# Side-chain substitutions in an antibody against a DUF4160 protein

How does an antibody grip a surface where charged side chains, leucines and exposed backbone lie side by side? Burying hydrocarbon is generally favorable, but a polar group taken out of water needs a new partner. This site on a bacterial DUF4160 domain-containing protein poses both problems across helix, strands and loops.

The target sequence is: MTTKERFRDKYRLELRERDHGPAHVHLVGGEIDVIIYLDSLLSEGTWPKGLRQEVLNWIEQHRTQLMEDWKQWHP

The starting antibody Fv is: VH: QVQLVQSGAEVKKPGASVKVSCKASGYTLKFQFIEWVRQAPRQGLEWMGEIMLVLNVTRLNQKFKDRVTMTRDTSTSTVYMELSSLRSEDTAVYYCAREEDPLQLEYWGQGTLVTVSS VL: DIVMTQTPLSLSVTPGQPASISCRSSQSLRVFPDDQVLYWYLHKPGQPPQLLIYEASNRASGVPDRFSGSGSGTDFTLKISRVEAEDVGVYYCMQGYQPLITFGGGTKVEIK

The two are predicted to dock like this:
Amino acid sequence: MTTKERFRDKYRLELRERDHGPAHVHLVGGEIDVIIYLDSLLSEGTWPKGLRQEVLNWIEQHRTQLMEDWKQWHP
Amino acid sequence: QVQLVQSGAEVKKPGASVKVSCKASGYTLKFQFIEWVRQAPRQGLEWMGEIMLVLNVTRLNQKFKDRVTMTRDTSTSTVYMELSSLRSEDTAVYYCAREEDPLQLEYWGQGTLVTVSS
Amino acid sequence: DIVMTQTPLSLSVTPGQPASISCRSSQSLRVFPDDQVLYWYLHKPGQPPQLLIYEASNRASGVPDRFSGSGSGTDFTLKISRVEAEDVGVYYCMQGYQPLITFGGGTKVEIK
């Protein structure tokens, strides 16, 4: 797994090299594991309070690089 | 101020379609969902689905998936919910509500009565 | 889907007396560390629903302090310490635990 960004010091946005399915990243911290699909920006899992806007904005701004990173591990 | 204004009441026949609009004004966050909730007479609140105003991202209650289409027009800050193949059981007041992060519905439209009668 | 069960279905309350409404979910609504994704709404005739309580126990802005919420996991309670005429309506609990929103069946509160 590769950490792409951190939020609020305790959450990490990760790209996991062994994951399958549509291109996605994980927001993790404690018991939190939110799956965010790069194409749709839909998510699975429960967001930490007040964090969704910040994380999705970051993902949208970096979508091209995230998709290239995904393809590198999932040709 | 945040405000949601819905289109007016409609009377429809079985088999027709209805399209309800919800115009959002005030400050809007980029990744904010508008929820659609209805209440039929003598029944409780029922969630129909959600759409982001800024992005074309939708999630629908599976009960309505084949009959509901949600669209948006970002230039007018308006979302639409279209329900097709109407039945008498679809007679209800339809509400839009703005989801706050996460998932609390603080701001509601005034409601749109849709009556389905033969 | 998460099933939300409210009891009672209706309440007739003498003005000034307390009221208590129960909501039970079919699975835990706890999100780490200890947030409860449970909300209470009041739906008065002719008005849209009004948010009363968010995250099980926090009053929304402008909600009188006679309203309080409690509970965790699967069992939640809304209490009105002294019911007033303006509190008449149908009360709903709602869960926001992914991926679907569901409401309880509602509790009608009337003044007798």

Structures and outcomes alike are computed, and none has been measured in a laboratory. Numbering is sequential along each chain. Each variant is made from, and compared with, the parent, meaning the best design so far.

1. Does heavy-chain Pro102Asn make this antibody a weaker binder? No, it is predicted to be a stronger one. Proline, in CDR-H3, only grazes target Trp47, Lys49 and Gly50. Asparagine rests against target Thr46 and Trp47 and hydrogen-bonds to the Trp47 backbone. Its amide probably gives this loop a polar partner that proline cannot supply. This variant becomes the parent.

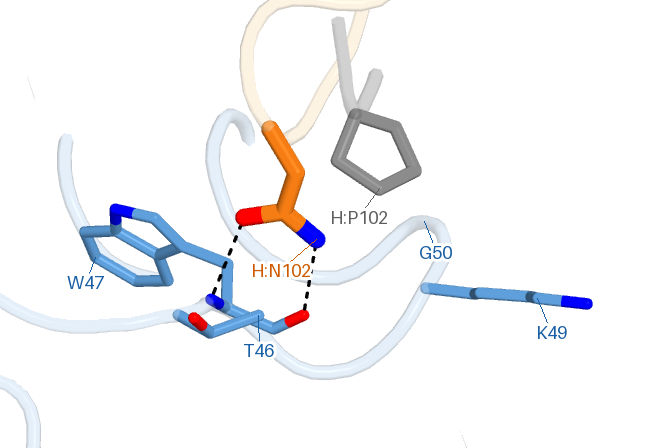
Heavy-chain Pro102Asn is shown with the old side chain gray, the new one orange, and target Thr46, Trp47, Lys49 and Gly50 blue. The close-ups each come from a single predicted structure, whose polar contacts are dashed; the description keeps to bonds found in a majority of the models.

2. Can you tell whether heavy-chain Lys30Asn improves or worsens binding? It worsens predicted binding. The CDR-H1 lysine forms a salt bridge with target Glu60, and its backbone hydrogen-bonds to target Gln53. Asparagine loses both interactions and merely brushes Gln53. A short, neutral side chain seems a poor replacement for a long, positive one opposite this glutamate.

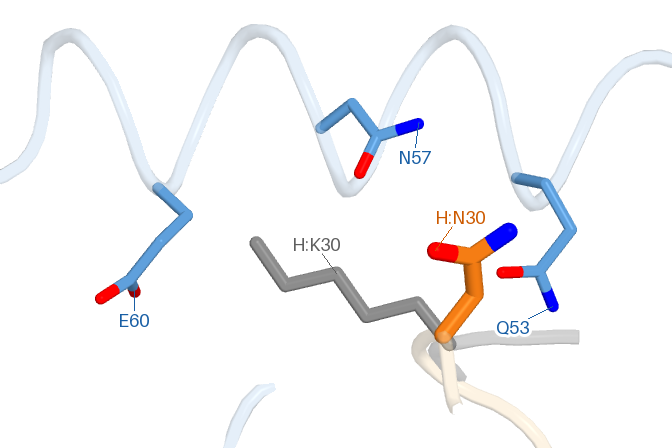
Heavy-chain Lys30Asn is shown with target Gln53, Asn57 and Glu60.

3. How does predicted affinity change with heavy-chain Asn102Phe? It falls. Phenylalanine still lies against target Thr46 and Trp47, but its ring cannot make the hydrogen bond to the Trp47 backbone. Packing alone apparently does not compensate.

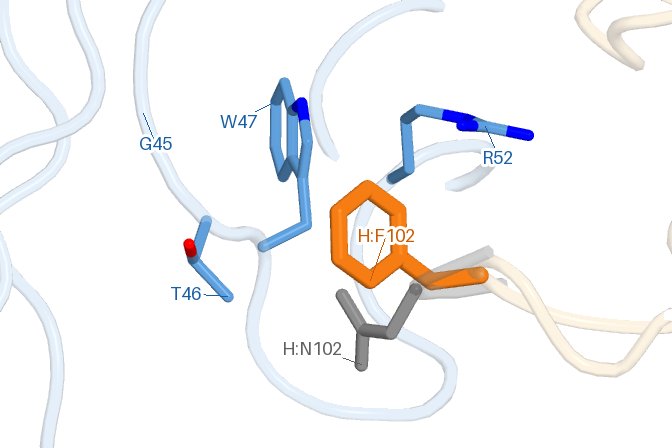
Heavy-chain Asn102Phe is shown with target Gly45, Thr46, Trp47 and Arg52, the old binder overlaid on the new pose.

4. Does light-chain Phe32Ser weaken binding? No, modelled binding is stronger. The CDR-L1 phenylalanine sits against target Gly30 and Glu31, whereas serine hardly reaches Glu31. Lost contact does not itself explain a gain, though a small hydroxyl may suit an acidic neighbor better than a ring that screens it from water. The serine is carried forward.

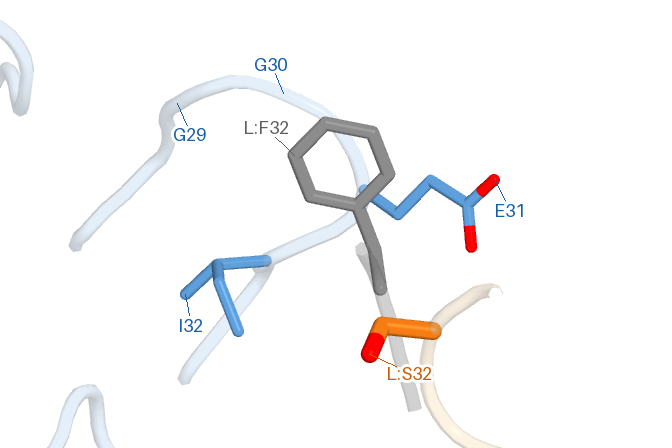
Light-chain Phe32Ser is shown with target Gly29, Gly30, Glu31 and Ile32.

5. On this new parent, does heavy-chain Asn102Phe improve or worsen binding? It worsens it in the prediction. Again the ring keeps contact with target Thr46 and Trp47 but gives up the backbone hydrogen bond. Added packing by light-chain Val31, Val37 and Glu55 does not rescue it.

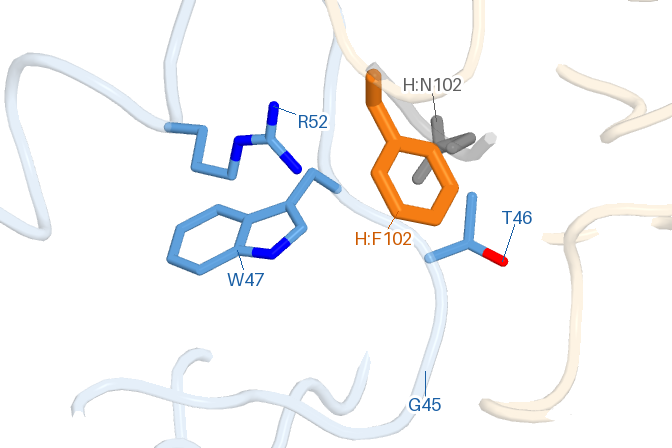
Heavy-chain Asn102Phe is shown with target Gly45, Thr46, Trp47 and Arg52.

6. What happens to predicted affinity with heavy-chain Asn102Glu? It falls sharply. Glutamate lies against target Trp47 and Arg52, trading the Trp47 backbone bond for bonds to the backbone of target Gly50 and Arg52. Heavy-chain Lys30 and Phe31 also lose some contact with the target helix. Perhaps another carboxylate beside heavy-chain Asp101 is costly to bury, even with hydrogen-bond partners.

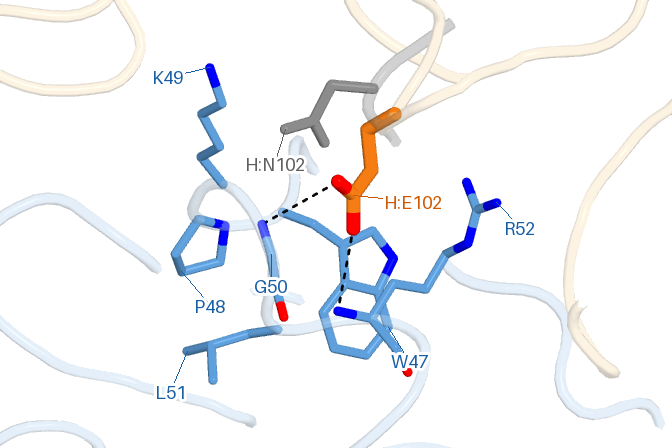
Heavy-chain Asn102Glu is shown with target Trp47 through Arg52, the old binder overlaid on the new pose.

7. Does light-chain Pro33Asn make a weaker binder? No, predicted binding is essentially unchanged. The CDR-L1 proline leans on target Glu31, while asparagine only skims it, suggesting that this contact contributes little. The parent keeps its proline.

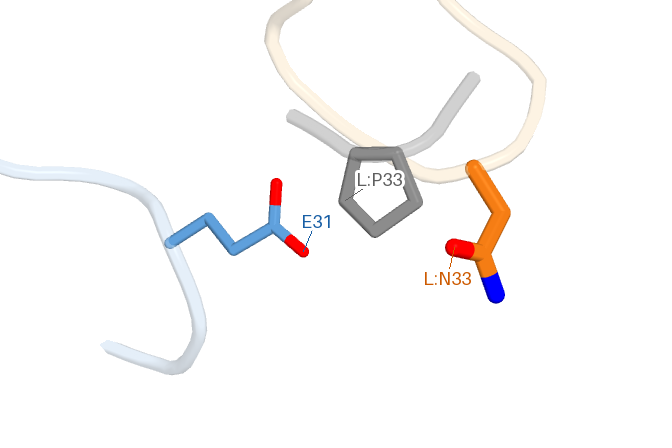
Light-chain Pro33Asn is shown with target Glu31.

8. Is binding better or worse with heavy-chain Asp101Leu? It is predicted to be far worse. This CDR-H3 aspartate hydrogen-bonds to the backbone of target Gly50 and forms a salt bridge with target Arg52. Leucine can do neither and scarcely meets Gly50. The likely cost is putting hydrocarbon where the target offers polar groups.

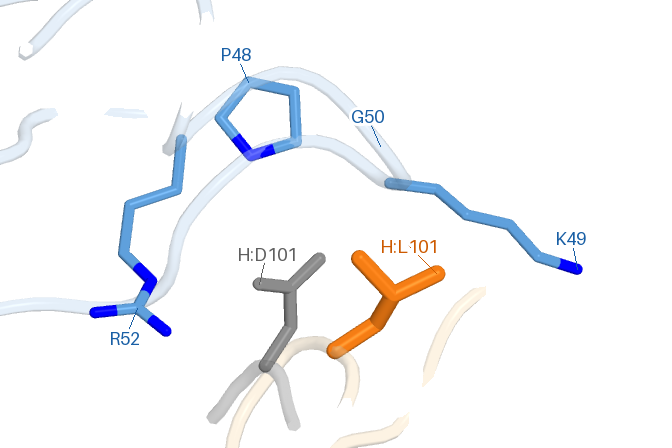
Heavy-chain Asp101Leu is shown with target Pro48, Lys49, Gly50 and Arg52.

9. How does predicted affinity respond to heavy-chain Val57Leu/Thr58Leu? It drops steeply. In CDR-H2, Val57 fits against target Ser40 and Leu42, but its replacement only brushes target Ser40 and Leu41. Position 58 loses its faint contact with Leu42, and the salt bridge from light-chain Arg30 to target Glu31 disappears. The larger side chains may fit poorly along this strand, although neither substitution can be blamed separately.

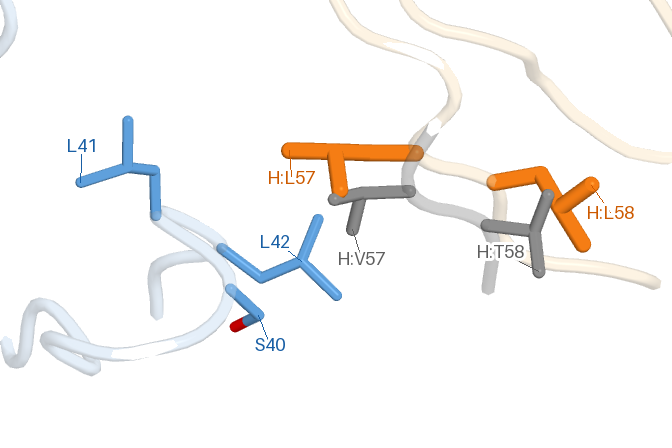
Heavy-chain Val57Leu/Thr58Leu is shown with target Ser40, Leu41 and Leu42.

10. Does heavy-chain Phe31Val/Glu99Asp weaken binding? Yes, computed binding is much weaker. Phe31 in CDR-H1 spans target Leu41, Gln53, Leu56, Asn57 and Glu60, while valine retains only Gln53. In CDR-H3, the shorter aspartate loses the salt bridge to target Arg52. The antibody shifts, with heavy-chain Glu50 now pairing with Arg52 and heavy-chain Lys30 parting from Glu60. Losing the ring's broad packing is a plausible cause, but this variant cannot isolate it.

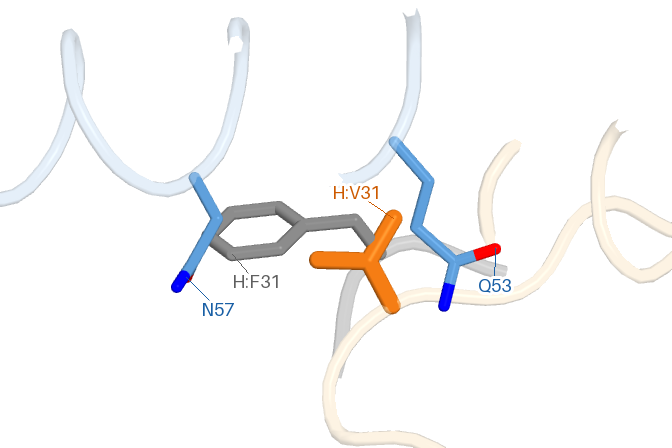
Heavy-chain Phe31Val is shown with target Gln53 and Asn57, the old binder overlaid on the new pose.

11. Can you tell whether heavy-chain Glu99Leu helps or harms binding? It harms predicted binding. Leucine gives up the salt bridge and only grazes target Arg52. Nearby, heavy-chain Asp101 and Asn102 lose their hydrogen bonds to the backbone of target Gly50 and Trp47. A bulky, branched hydrocarbon may therefore unsettle CDR-H3, which could matter more than the missing charge.

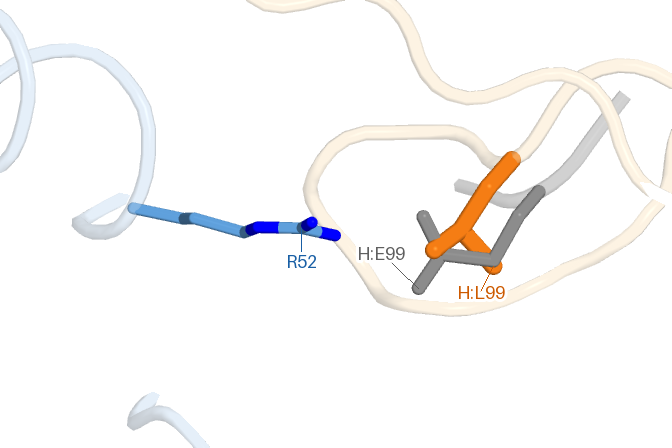
Heavy-chain Glu99Leu is shown with target Arg52.

12. What does heavy-chain Asn102Lys do to predicted affinity? It lowers it. Lysine leaves target Thr46 and Trp47 to lie against target Lys49. Losing the Trp47 backbone bond probably hurts, and bringing like charges together may add to the cost.

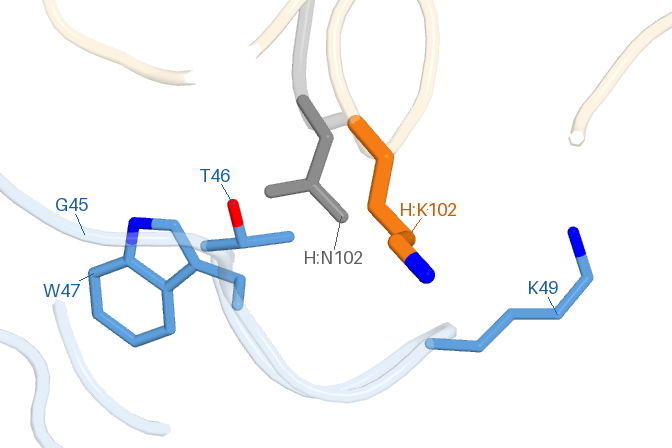
Heavy-chain Asn102Lys is shown with target Gly45, Thr46, Trp47 and Lys49.

13. Does heavy-chain Val57Ser make a weaker binder? No, a stronger one is predicted. Serine preserves valine's contacts with target Ser40 and Leu42 and adds a hydrogen bond to the Ser40 backbone. Nearby, heavy-chain Met52 settles against target Leu41. A small hydroxyl seems to satisfy this stretch of backbone without crowding it. This variant becomes the parent.

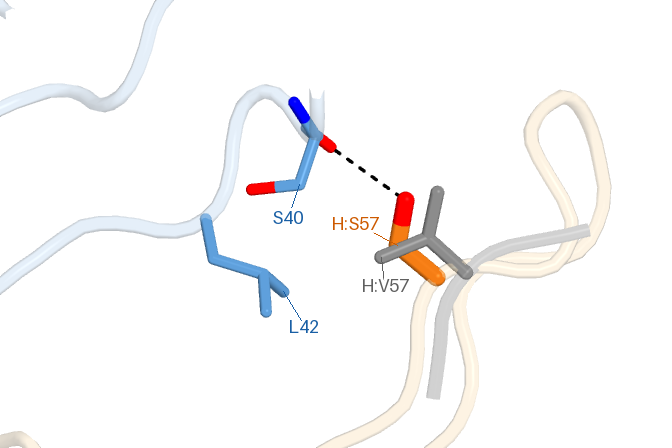
Heavy-chain Val57Ser is shown with target Ser40 and Leu42.

14. Does heavy-chain Met52Leu/Asn56Gly improve or worsen binding? It improves modelled binding. In CDR-H2, methionine rests on target Leu41, whereas leucine only skims target Ser40 and Leu41. Position 56 has no lasting target contact before or after. The contacts do not explain the gain; an easier loop conformation is possible, but neither substitution can take the credit alone. Both are carried forward.

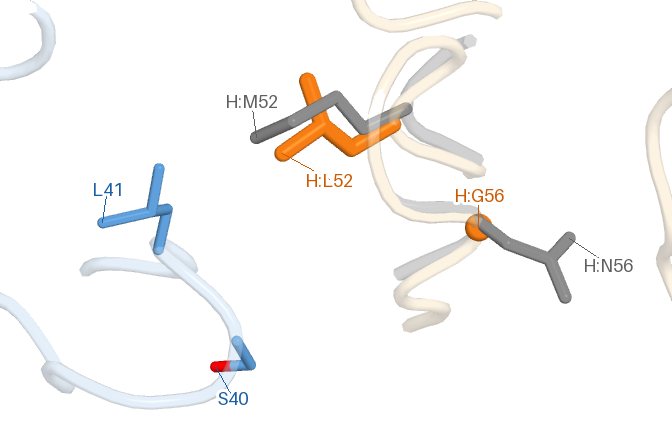
Heavy-chain Met52Leu/Asn56Gly is shown with target Ser40 and Leu41.

15. How does predicted affinity change with heavy-chain Glu99Ala? It holds about steady. The salt bridge to target Arg52 goes, but the backbones of heavy-chain Ala99 and Glu100 now hydrogen-bond to that arginine, and heavy-chain Asp101 bonds to the backbone of target Leu51. Alanine may leave room for compensation that leucine does not. The parent retains glutamate.

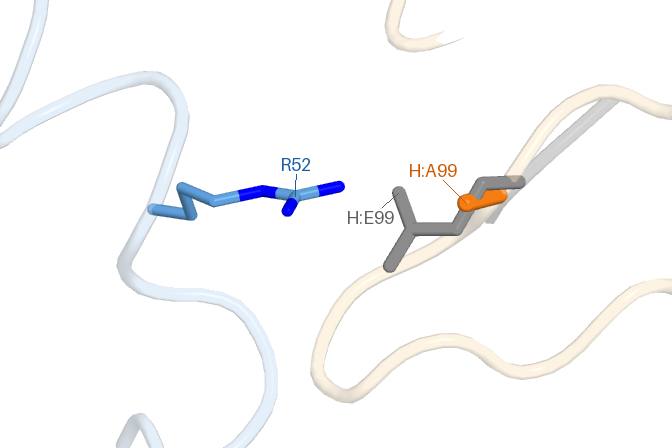
Heavy-chain Glu99Ala is shown with target Arg52.

16. Does heavy-chain Asn102Trp weaken binding? Yes, weaker binding is predicted. Tryptophan covers target Thr46, Trp47 and Arg52 but lacks asparagine's bond to the Trp47 backbone. Heavy-chain Lys30 also loses its bond to target Gln53, and heavy-chain Phe33 its contact with target Leu42. More surface here seems a poor exchange for a well-placed amide.

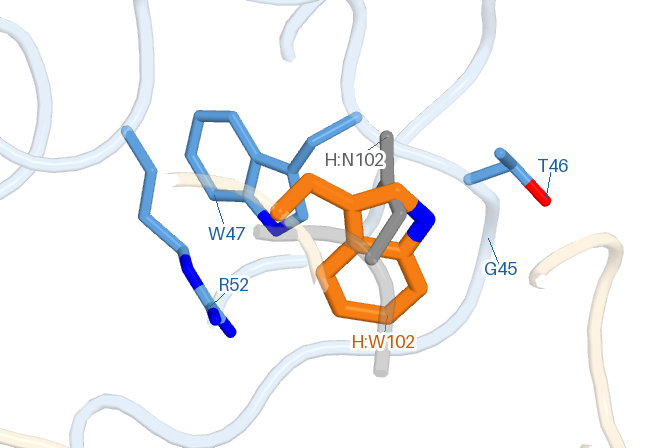
Heavy-chain Asn102Trp is shown with target Gly45, Thr46, Trp47 and Arg52.

The best design overall is variant 14, which combines heavy-chain Met52Leu/Asn56Gly/Val57Ser/Pro102Asn with light-chain Phe32Ser. It is predicted to bind far better than the start, and its interface is modelled with confidence.

Its sequence is: VH: QVQLVQSGAEVKKPGASVKVSCKASGYTLKFQFIEWVRQAPRQGLEWMGEILLVLGSTRLNQKFKDRVTMTRDTSTSTVYMELSSLRSEDTAVYYCAREEDNLQLEYWGQGTLVTVSS VL: DIVMTQTPLSLSVTPGQPASISCRSSQSLRVSPDDQVLYWYLHKPGQPPQLLIYEASNRASGVPDRFSGSGSGTDFTLKISRVEAEDVGVYYCMQGYQPLITFGGGTKVEIK

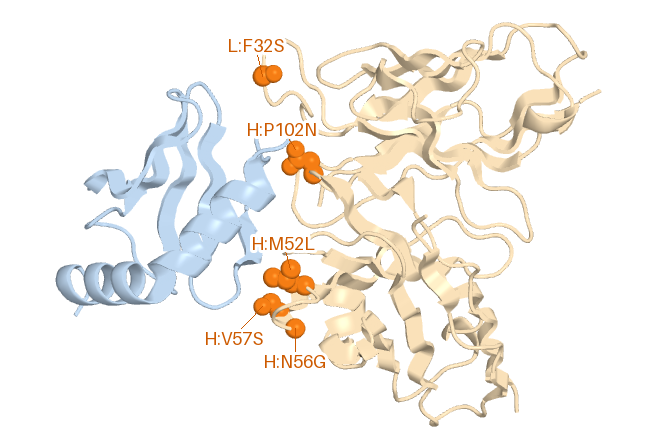
The whole final complex is shown with the target pale blue, the binder pale orange, and side chains that differ from the start as orange spheres.

What, then, does this target want from a binder? Along its helix, the predictions favor a long, positive side chain at heavy-chain 30, facing target Glu60, and probably a broad aromatic ring at heavy-chain 31. Along its loops, they favor compact polar partners for the backbone: heavy-chain Ser57 for target Ser40, heavy-chain Asp101 for target Gly50, and heavy-chain Asn102 for target Trp47. Opposite target Arg52, heavy-chain 99 accepts glutamate or alanine. Serine is preferred to phenylalanine at light-chain 32, and heavy-chain Leu52 and Gly56 are favored as a pair. Light-chain Arg30 and Glu55 form salt bridges with target Glu31 and Lys49, though no variant isolates their worth.

The predictions disfavor leucine at heavy-chain 99 or 101, paired leucines at heavy-chain 57 and 58, and proline, aromatic or charged replacements for heavy-chain Asn102. Where this target exposes its backbone, they favor a small side chain with a well-placed hydrogen bond over added bulk.